Designing a minibinder against an MD-2-related lipid-recognition protein

The target is an MD-2-related lipid-recognition protein-like sequence from Apocrita, possibly a single domain. Its site is a largely hydrophobic patch of strands and loops with a few basic residues, which the binder meets with two helices.

Target sequence: MPSIPIPSPYLSGLSALVFSLTSYHLTPRHATRMTSSSILFFATILLTVNADVVQWKPCPTEPNTPSFCEINEVRVNPCKEAAQGKACNLKKGEDAKISFDFTPKFTSSKLESRAYWANQLVDLPLMGMKTDACKDGTACPINKDAKNTYTINLPISKKYPVRPFDVKWKLWNVEKEEEACCFIFQIKLVK

Starting binder: QEFEEYMKILKKIEELFKNNNGKNFLKILGFILEIMMSQSSNKEQRRKIKRMIKKIRKKIRRKSQ

Below, residues numbered up to 65 are the binder's, and those above 100 are the target's. All structures and outcomes here are computed, not measured.

The first variant changes isoleucine 32 to tryptophan and serine 38 to lysine, both in helix 2. Ile32 rests on the target's Asn119 and Leu121, while Ser38 touches Lys159 and Tyr160 and hydrogen bonds to the Lys159 backbone. This one is dropped, as it is predicted to bind worse. It has no reliable pose, so contacts cannot explain the loss.

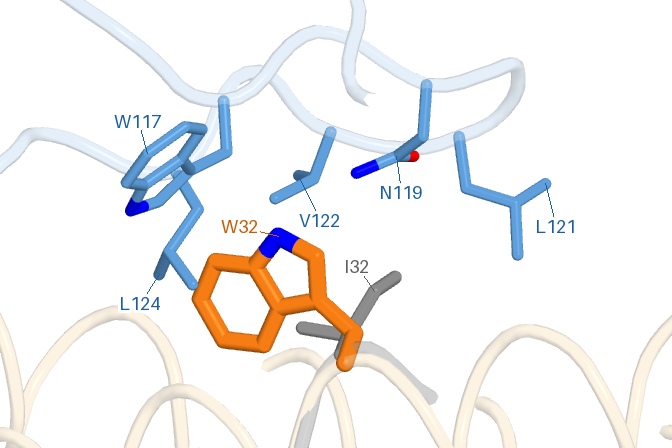
Isoleucine 32 to tryptophan, laid onto the earlier pose, with the old side chain gray, the new one orange and target residues including Asn119 and Leu121 blue. These views use one predicted model apiece and draw its polar contacts as dashes; the description keeps to bonds found in a majority of the models.

At the same positions, the next variant takes isoleucine 32 to phenylalanine and serine 38 to tryptophan. The predicted interaction suffers, and the binder's placement is again uncertain. Both variants put a ring at position 32, which may be too bulky there.

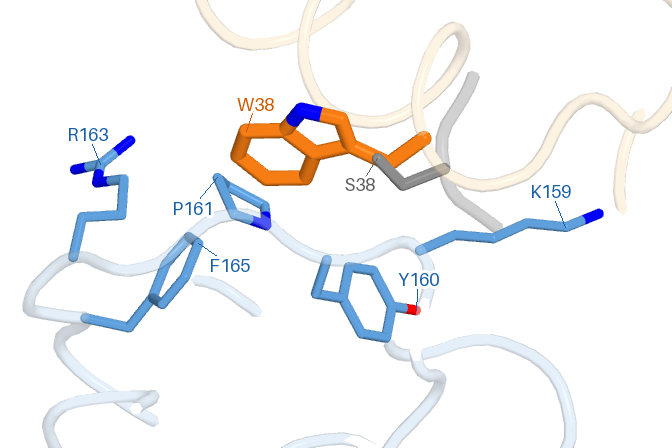
Serine 38 to tryptophan, near target Lys159, Tyr160 and Pro161.

In helix 1, glutamate 2 to tyrosine comes with glutamate 5 to aspartate. Glu2 touches Met127 and hydrogen bonds to the Gly128 backbone, while Glu5 forms a salt bridge with Arg114 and lies against Pro125. Modelled binding suffers, with no trustworthy pose. Aspartate keeps the charge but may lack the reach.

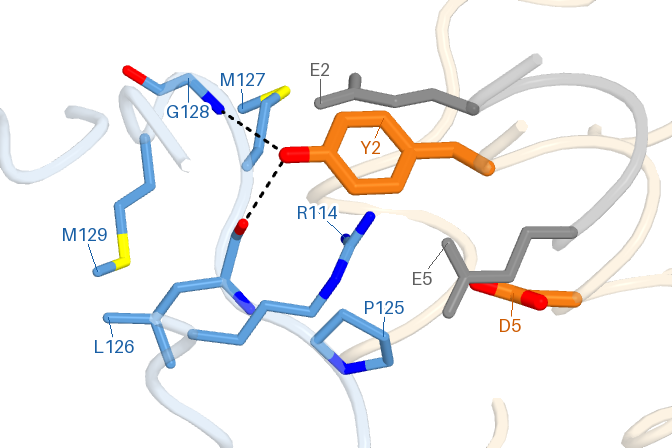
Glutamate 2 to tyrosine and glutamate 5 to aspartate, near target Arg114, Pro125 and Met127.

Next come isoleucine 13 to leucine, at a helix 1 position without steady target contact, and serine 38 to isoleucine, beside Lys159 and Tyr160. Predicted binding after these substitutions is much stronger, and this becomes the working design. Leu13 only grazes Val122, while Ile38 gives up the hydrogen bond but still lies against Lys159 and Tyr160. Elsewhere, Tyr6 reaches Leu124, Ile35 reaches Tyr160, and Gln39 loses its bond to the Met127 backbone. Isoleucine plausibly suits the tyrosine ring and lysine's hydrocarbon stem, though neither substitution is tested alone.

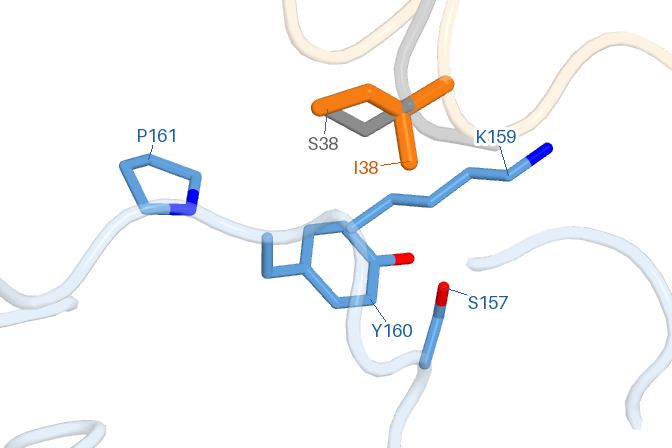
Serine 38 to isoleucine, near target Lys159 and Tyr160.

On that design, phenylalanine 25 to tyrosine is paired with isoleucine 35 to tryptophan, both in helix 2. Phe25 touches Leu121, and Ile35 sits among Trp117, Leu124, Tyr160, Pro161 and Phe165. The prediction is a far worse binder, with no dependable pose. Tryptophan may overfill that hydrophobic cluster, or the added hydroxyl may sit poorly beside Leu121.

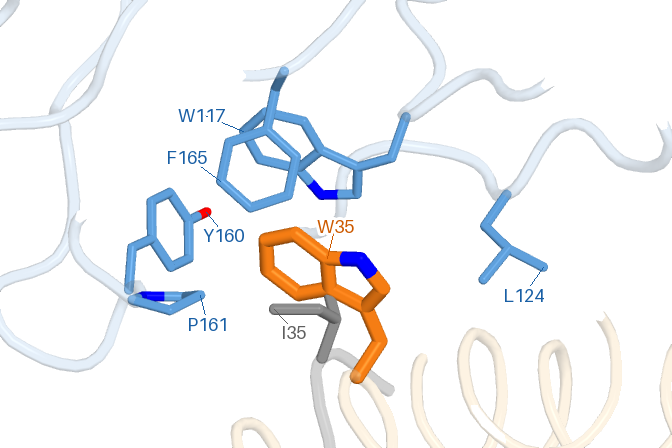
Isoleucine 35 to tryptophan, near target Trp117, Tyr160 and Phe165.

Another variant changes isoleucine 9 to tryptophan and glutamine 39 to leucine. Ile9, in helix 1, covers Leu124 and Pro125. Gln39, in helix 2, touches Met127 and hydrogen bonds to Trp117, Tyr160 and the Pro125 backbone. The variant is expected to bind far worse and is dropped. Its placement is unresolved, but leucine's side chain cannot make those bonds, and tryptophan may crowd its neighbours.

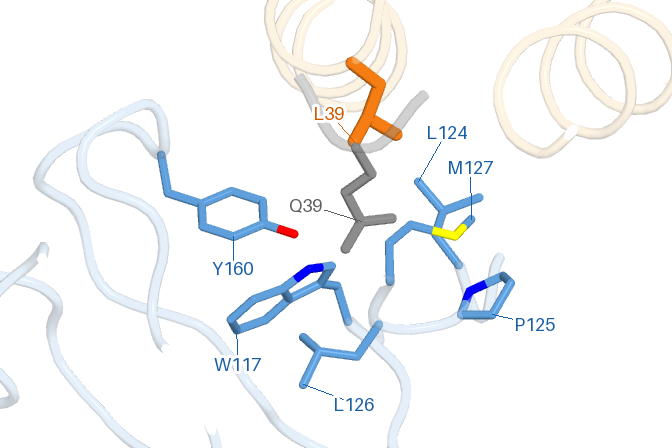
Glutamine 39 to leucine, near target Trp117, Pro125 and Tyr160.

Within helix 2, leucine 29 to valine accompanies isoleucine 32 to phenylalanine. Both old residues touch Leu121, and Ile32 also meets Asn119 and Val122. The computed interaction suffers badly. Val29 hardly reaches Leu121, and Phe32 leaves it while picking up Trp117, Ala118 and Leu124. Covering Leu121 may matter more than adding neighbours.

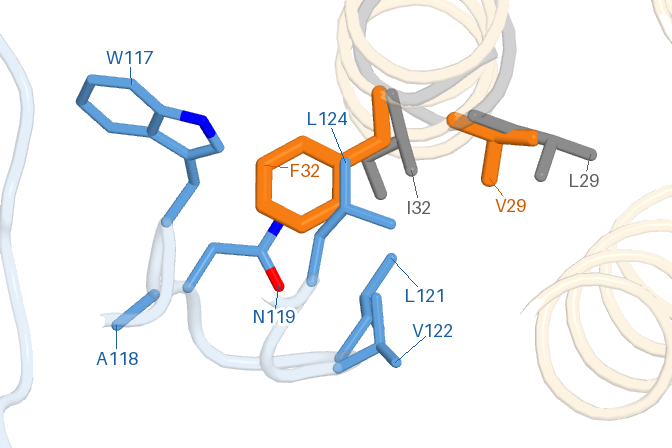
Isoleucine 32 to phenylalanine and leucine 29 to valine, near target Trp117, Leu121 and Leu124.

Glutamate 5 to aspartate returns with leucine 13 to glutamate, altering the Arg114 salt bridge partner and the residue grazing Val122. With this pair, predicted binding suffers greatly, and no clear pose emerges. Shorter reach at position 5 or a charge beside a hydrophobic valine could be responsible.

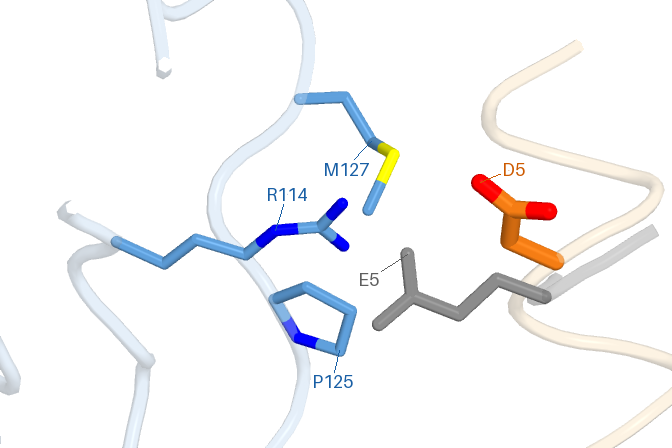
Glutamate 5 to aspartate, near target Arg114, Pro125 and Met127.

Next are glutamate 2 to leucine, beside Met127 and Gly128, and leucine 29 to valine, over Leu121. Binding afterward is predicted to be weaker. Leu2 keeps Met127 but loses the Gly128 hydrogen bond, Val29 only brushes Leu121, and Ile9 slips off Pro125. Any of these losses could contribute.

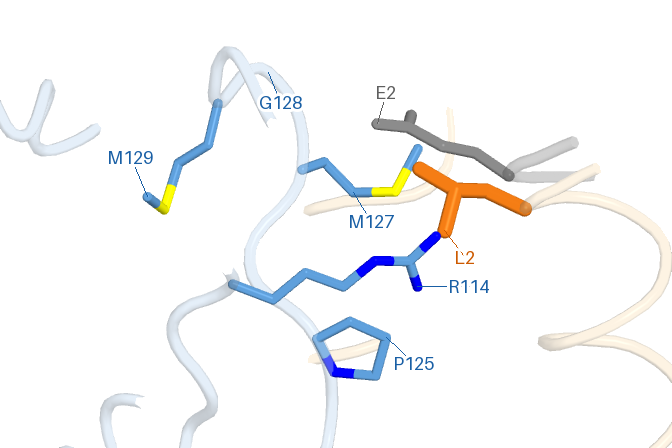
Glutamate 2 to leucine, near target Met127 and Gly128.

Glutamate 2 to arginine and glutamate 5 to aspartate then replace the acids that bond to Gly128 and Arg114, respectively. This is modelled as a much worse binder. Arg2 hydrogen bonds to the Met129 backbone but brings its positive charge close to Arg114, and Asp5 has no lasting contact. Trading a salt bridge for repulsion is the likely cost.

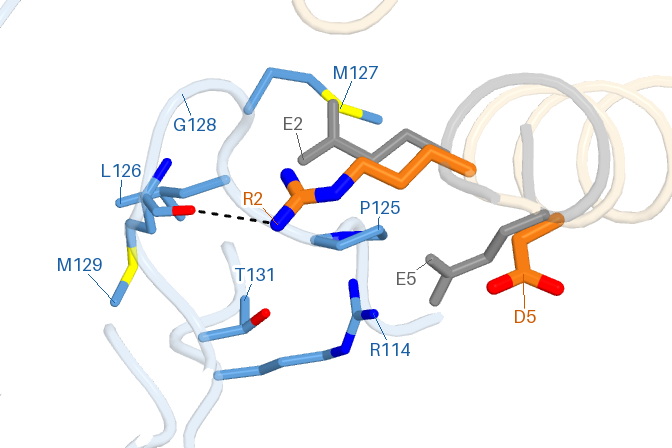
Glutamate 2 to arginine and glutamate 5 to aspartate, near target Arg114 and Met129.

Lysine 12 to methionine is tried with isoleucine 35 to phenylalanine. Lys12, in helix 1, skims Leu121, while Ile35 occupies the cluster around Trp117 and Tyr160. The variant is dropped, with far worse predicted binding. Met12 settles on Val122, Phe35 keeps all of isoleucine's partners, and Gln39 regains its Met127 backbone bond. These contacts do not explain the result.

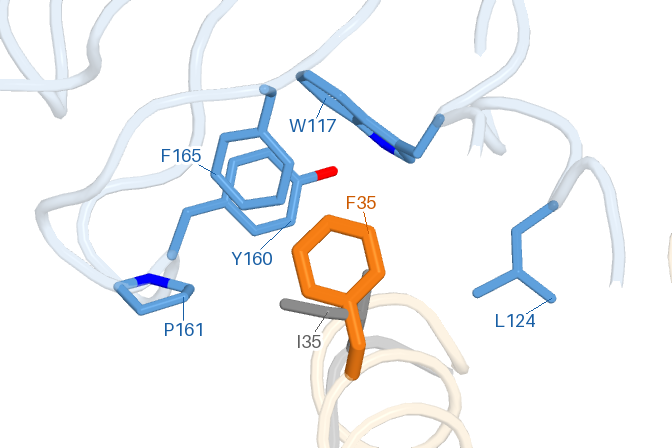
Isoleucine 35 to phenylalanine, near target Trp117, Tyr160 and Phe165.

Glutamate 2 to aspartate, beside Met127 and Gly128, comes with isoleucine 28 to glutamate, where helix 2 touches Leu121. The predicted interaction is essentially unaffected, and the working design stays. Asp2 exchanges the Gly128 bond for an Arg114 salt bridge, and Glu28 keeps Leu121 while hydrogen bonding to Asn119. Gains and losses may roughly cancel.

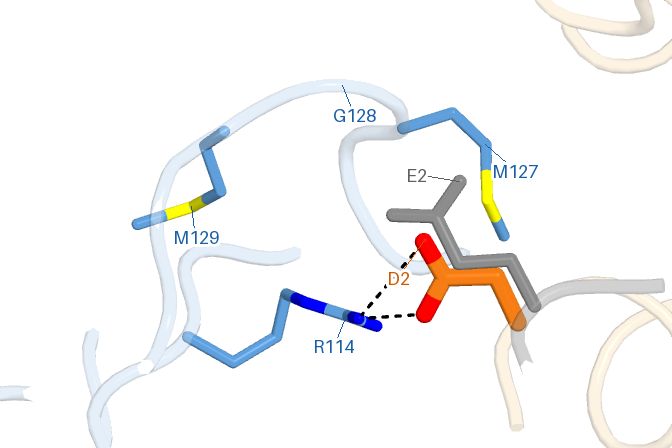
Glutamate 2 to aspartate, near target Arg114, Met127 and Gly128.

The next variant takes glutamate 5 to methionine and phenylalanine 31 to alanine. Glu5 pairs with Arg114 and touches Pro125, while Phe31, in helix 2, lies on Arg163 and Phe165. Here computed binding improves, and both substitutions join the working design. Met5 lies along Arg114 and Pro125, Ala31 makes no steady contact, and Gln39 gains Leu126 and the Met127 backbone bond. Length may count for more than charge at position 5, although removing the ring could also let helix 2 settle better.

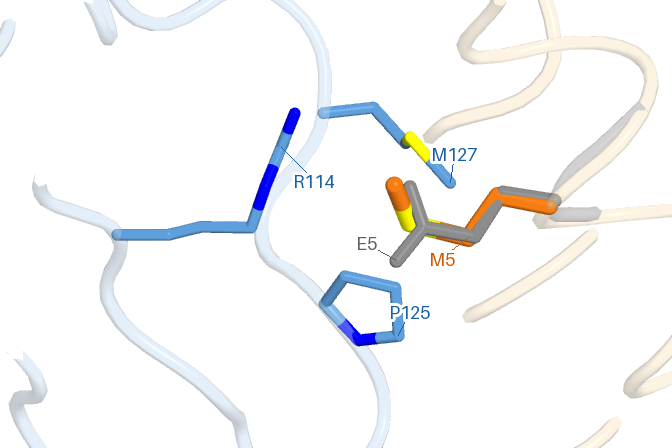
Glutamate 5 to methionine, near target Arg114, Pro125 and Met127.

Phenylalanine 25 to tyrosine, over Leu121, is now paired with glutamine 39 to isoleucine. Gln39 at this point hydrogen bonds to Trp117, Tyr160 and the backbones of Pro125 and Met127. Expected binding is far weaker, and the binder cannot be placed reliably. Losing those bonds is a plausible cause, but Tyr25 may share the blame.

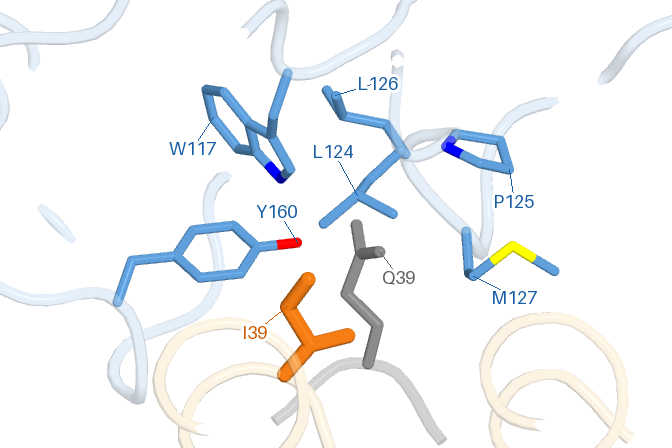
Glutamine 39 to isoleucine, near target Trp117, Pro125, Met127 and Tyr160.

Isoleucine 35 to phenylalanine, in the hydrophobic cluster, is combined with serine 41 to lysine, at a loop position without steady target contact. The prediction is a better binder, which becomes the working design. Phe35 adds Leu126 to its partners, while Lys41 stays unengaged. Ile28 and Ile32 reach Trp117, and Tyr6 bonds to the Pro125 backbone, though Gln39 loses its Trp117 bond and its packing against Tyr160. The ring may fill the cluster more fully, but its poor showing alongside Met12 suggests that any benefit depends on the surrounding sequence.

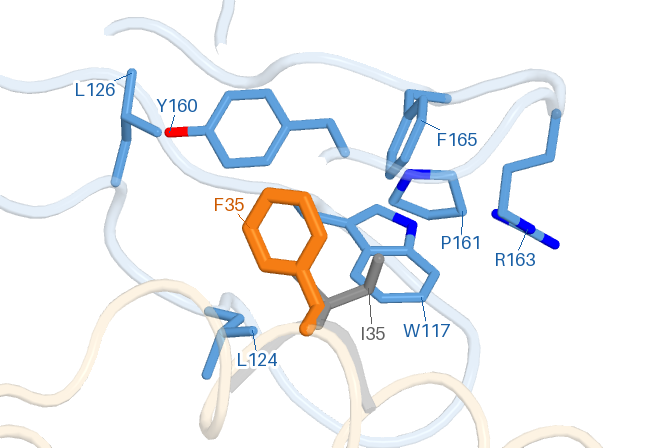
Isoleucine 35 to phenylalanine, near target Trp117, Leu126, Tyr160 and Phe165.

That variant is the best overall, predicted to bind far better than the start and modelled with a confident interface. It carries Met5, Leu13, Ala31, Phe35, Ile38 and Lys41.

Final binder: QEFEMYMKILKKLEELFKNNNGKNFLKILGAILEFMMIQSKNKEQRRKIKRMIKKIRKKIRRKSQ

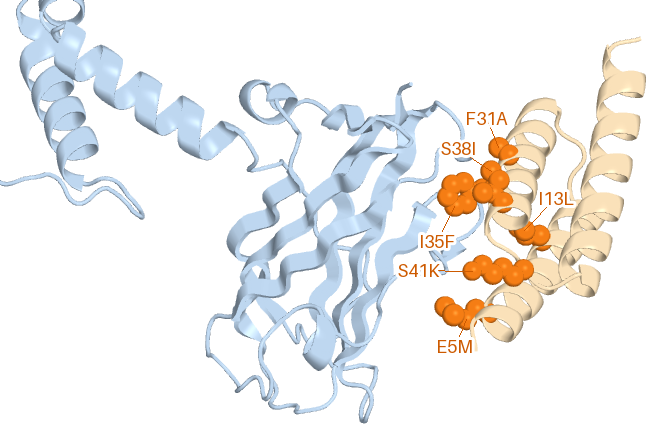
The final complex, with the target pale blue, the binder pale orange and side chains that differ from the start as orange spheres.

For this target, the predictions favor broad hydrophobic coverage: Met5, Tyr6 and Ile9 along the stretch from Leu124 to Met127, and Phe25, Ile28, Leu29 and Ile32 around Leu121. They favor isoleucine or, in a suitable context, phenylalanine at position 35, and isoleucine at 38 against Lys159 and Tyr160. The preferred polar anchors are an acid at position 2, near Arg114, and glutamine at 39, bonding to the target's backbone. A ring at 31 appears dispensable.

Bearing in mind that every substitution comes paired with another, the predictions argue against aromatics at 32, tryptophan at 9 or 35, tyrosine at 25, shortened side chains at 5 or 29, a positive charge beside Arg114, and hydrophobic replacements for Gln39.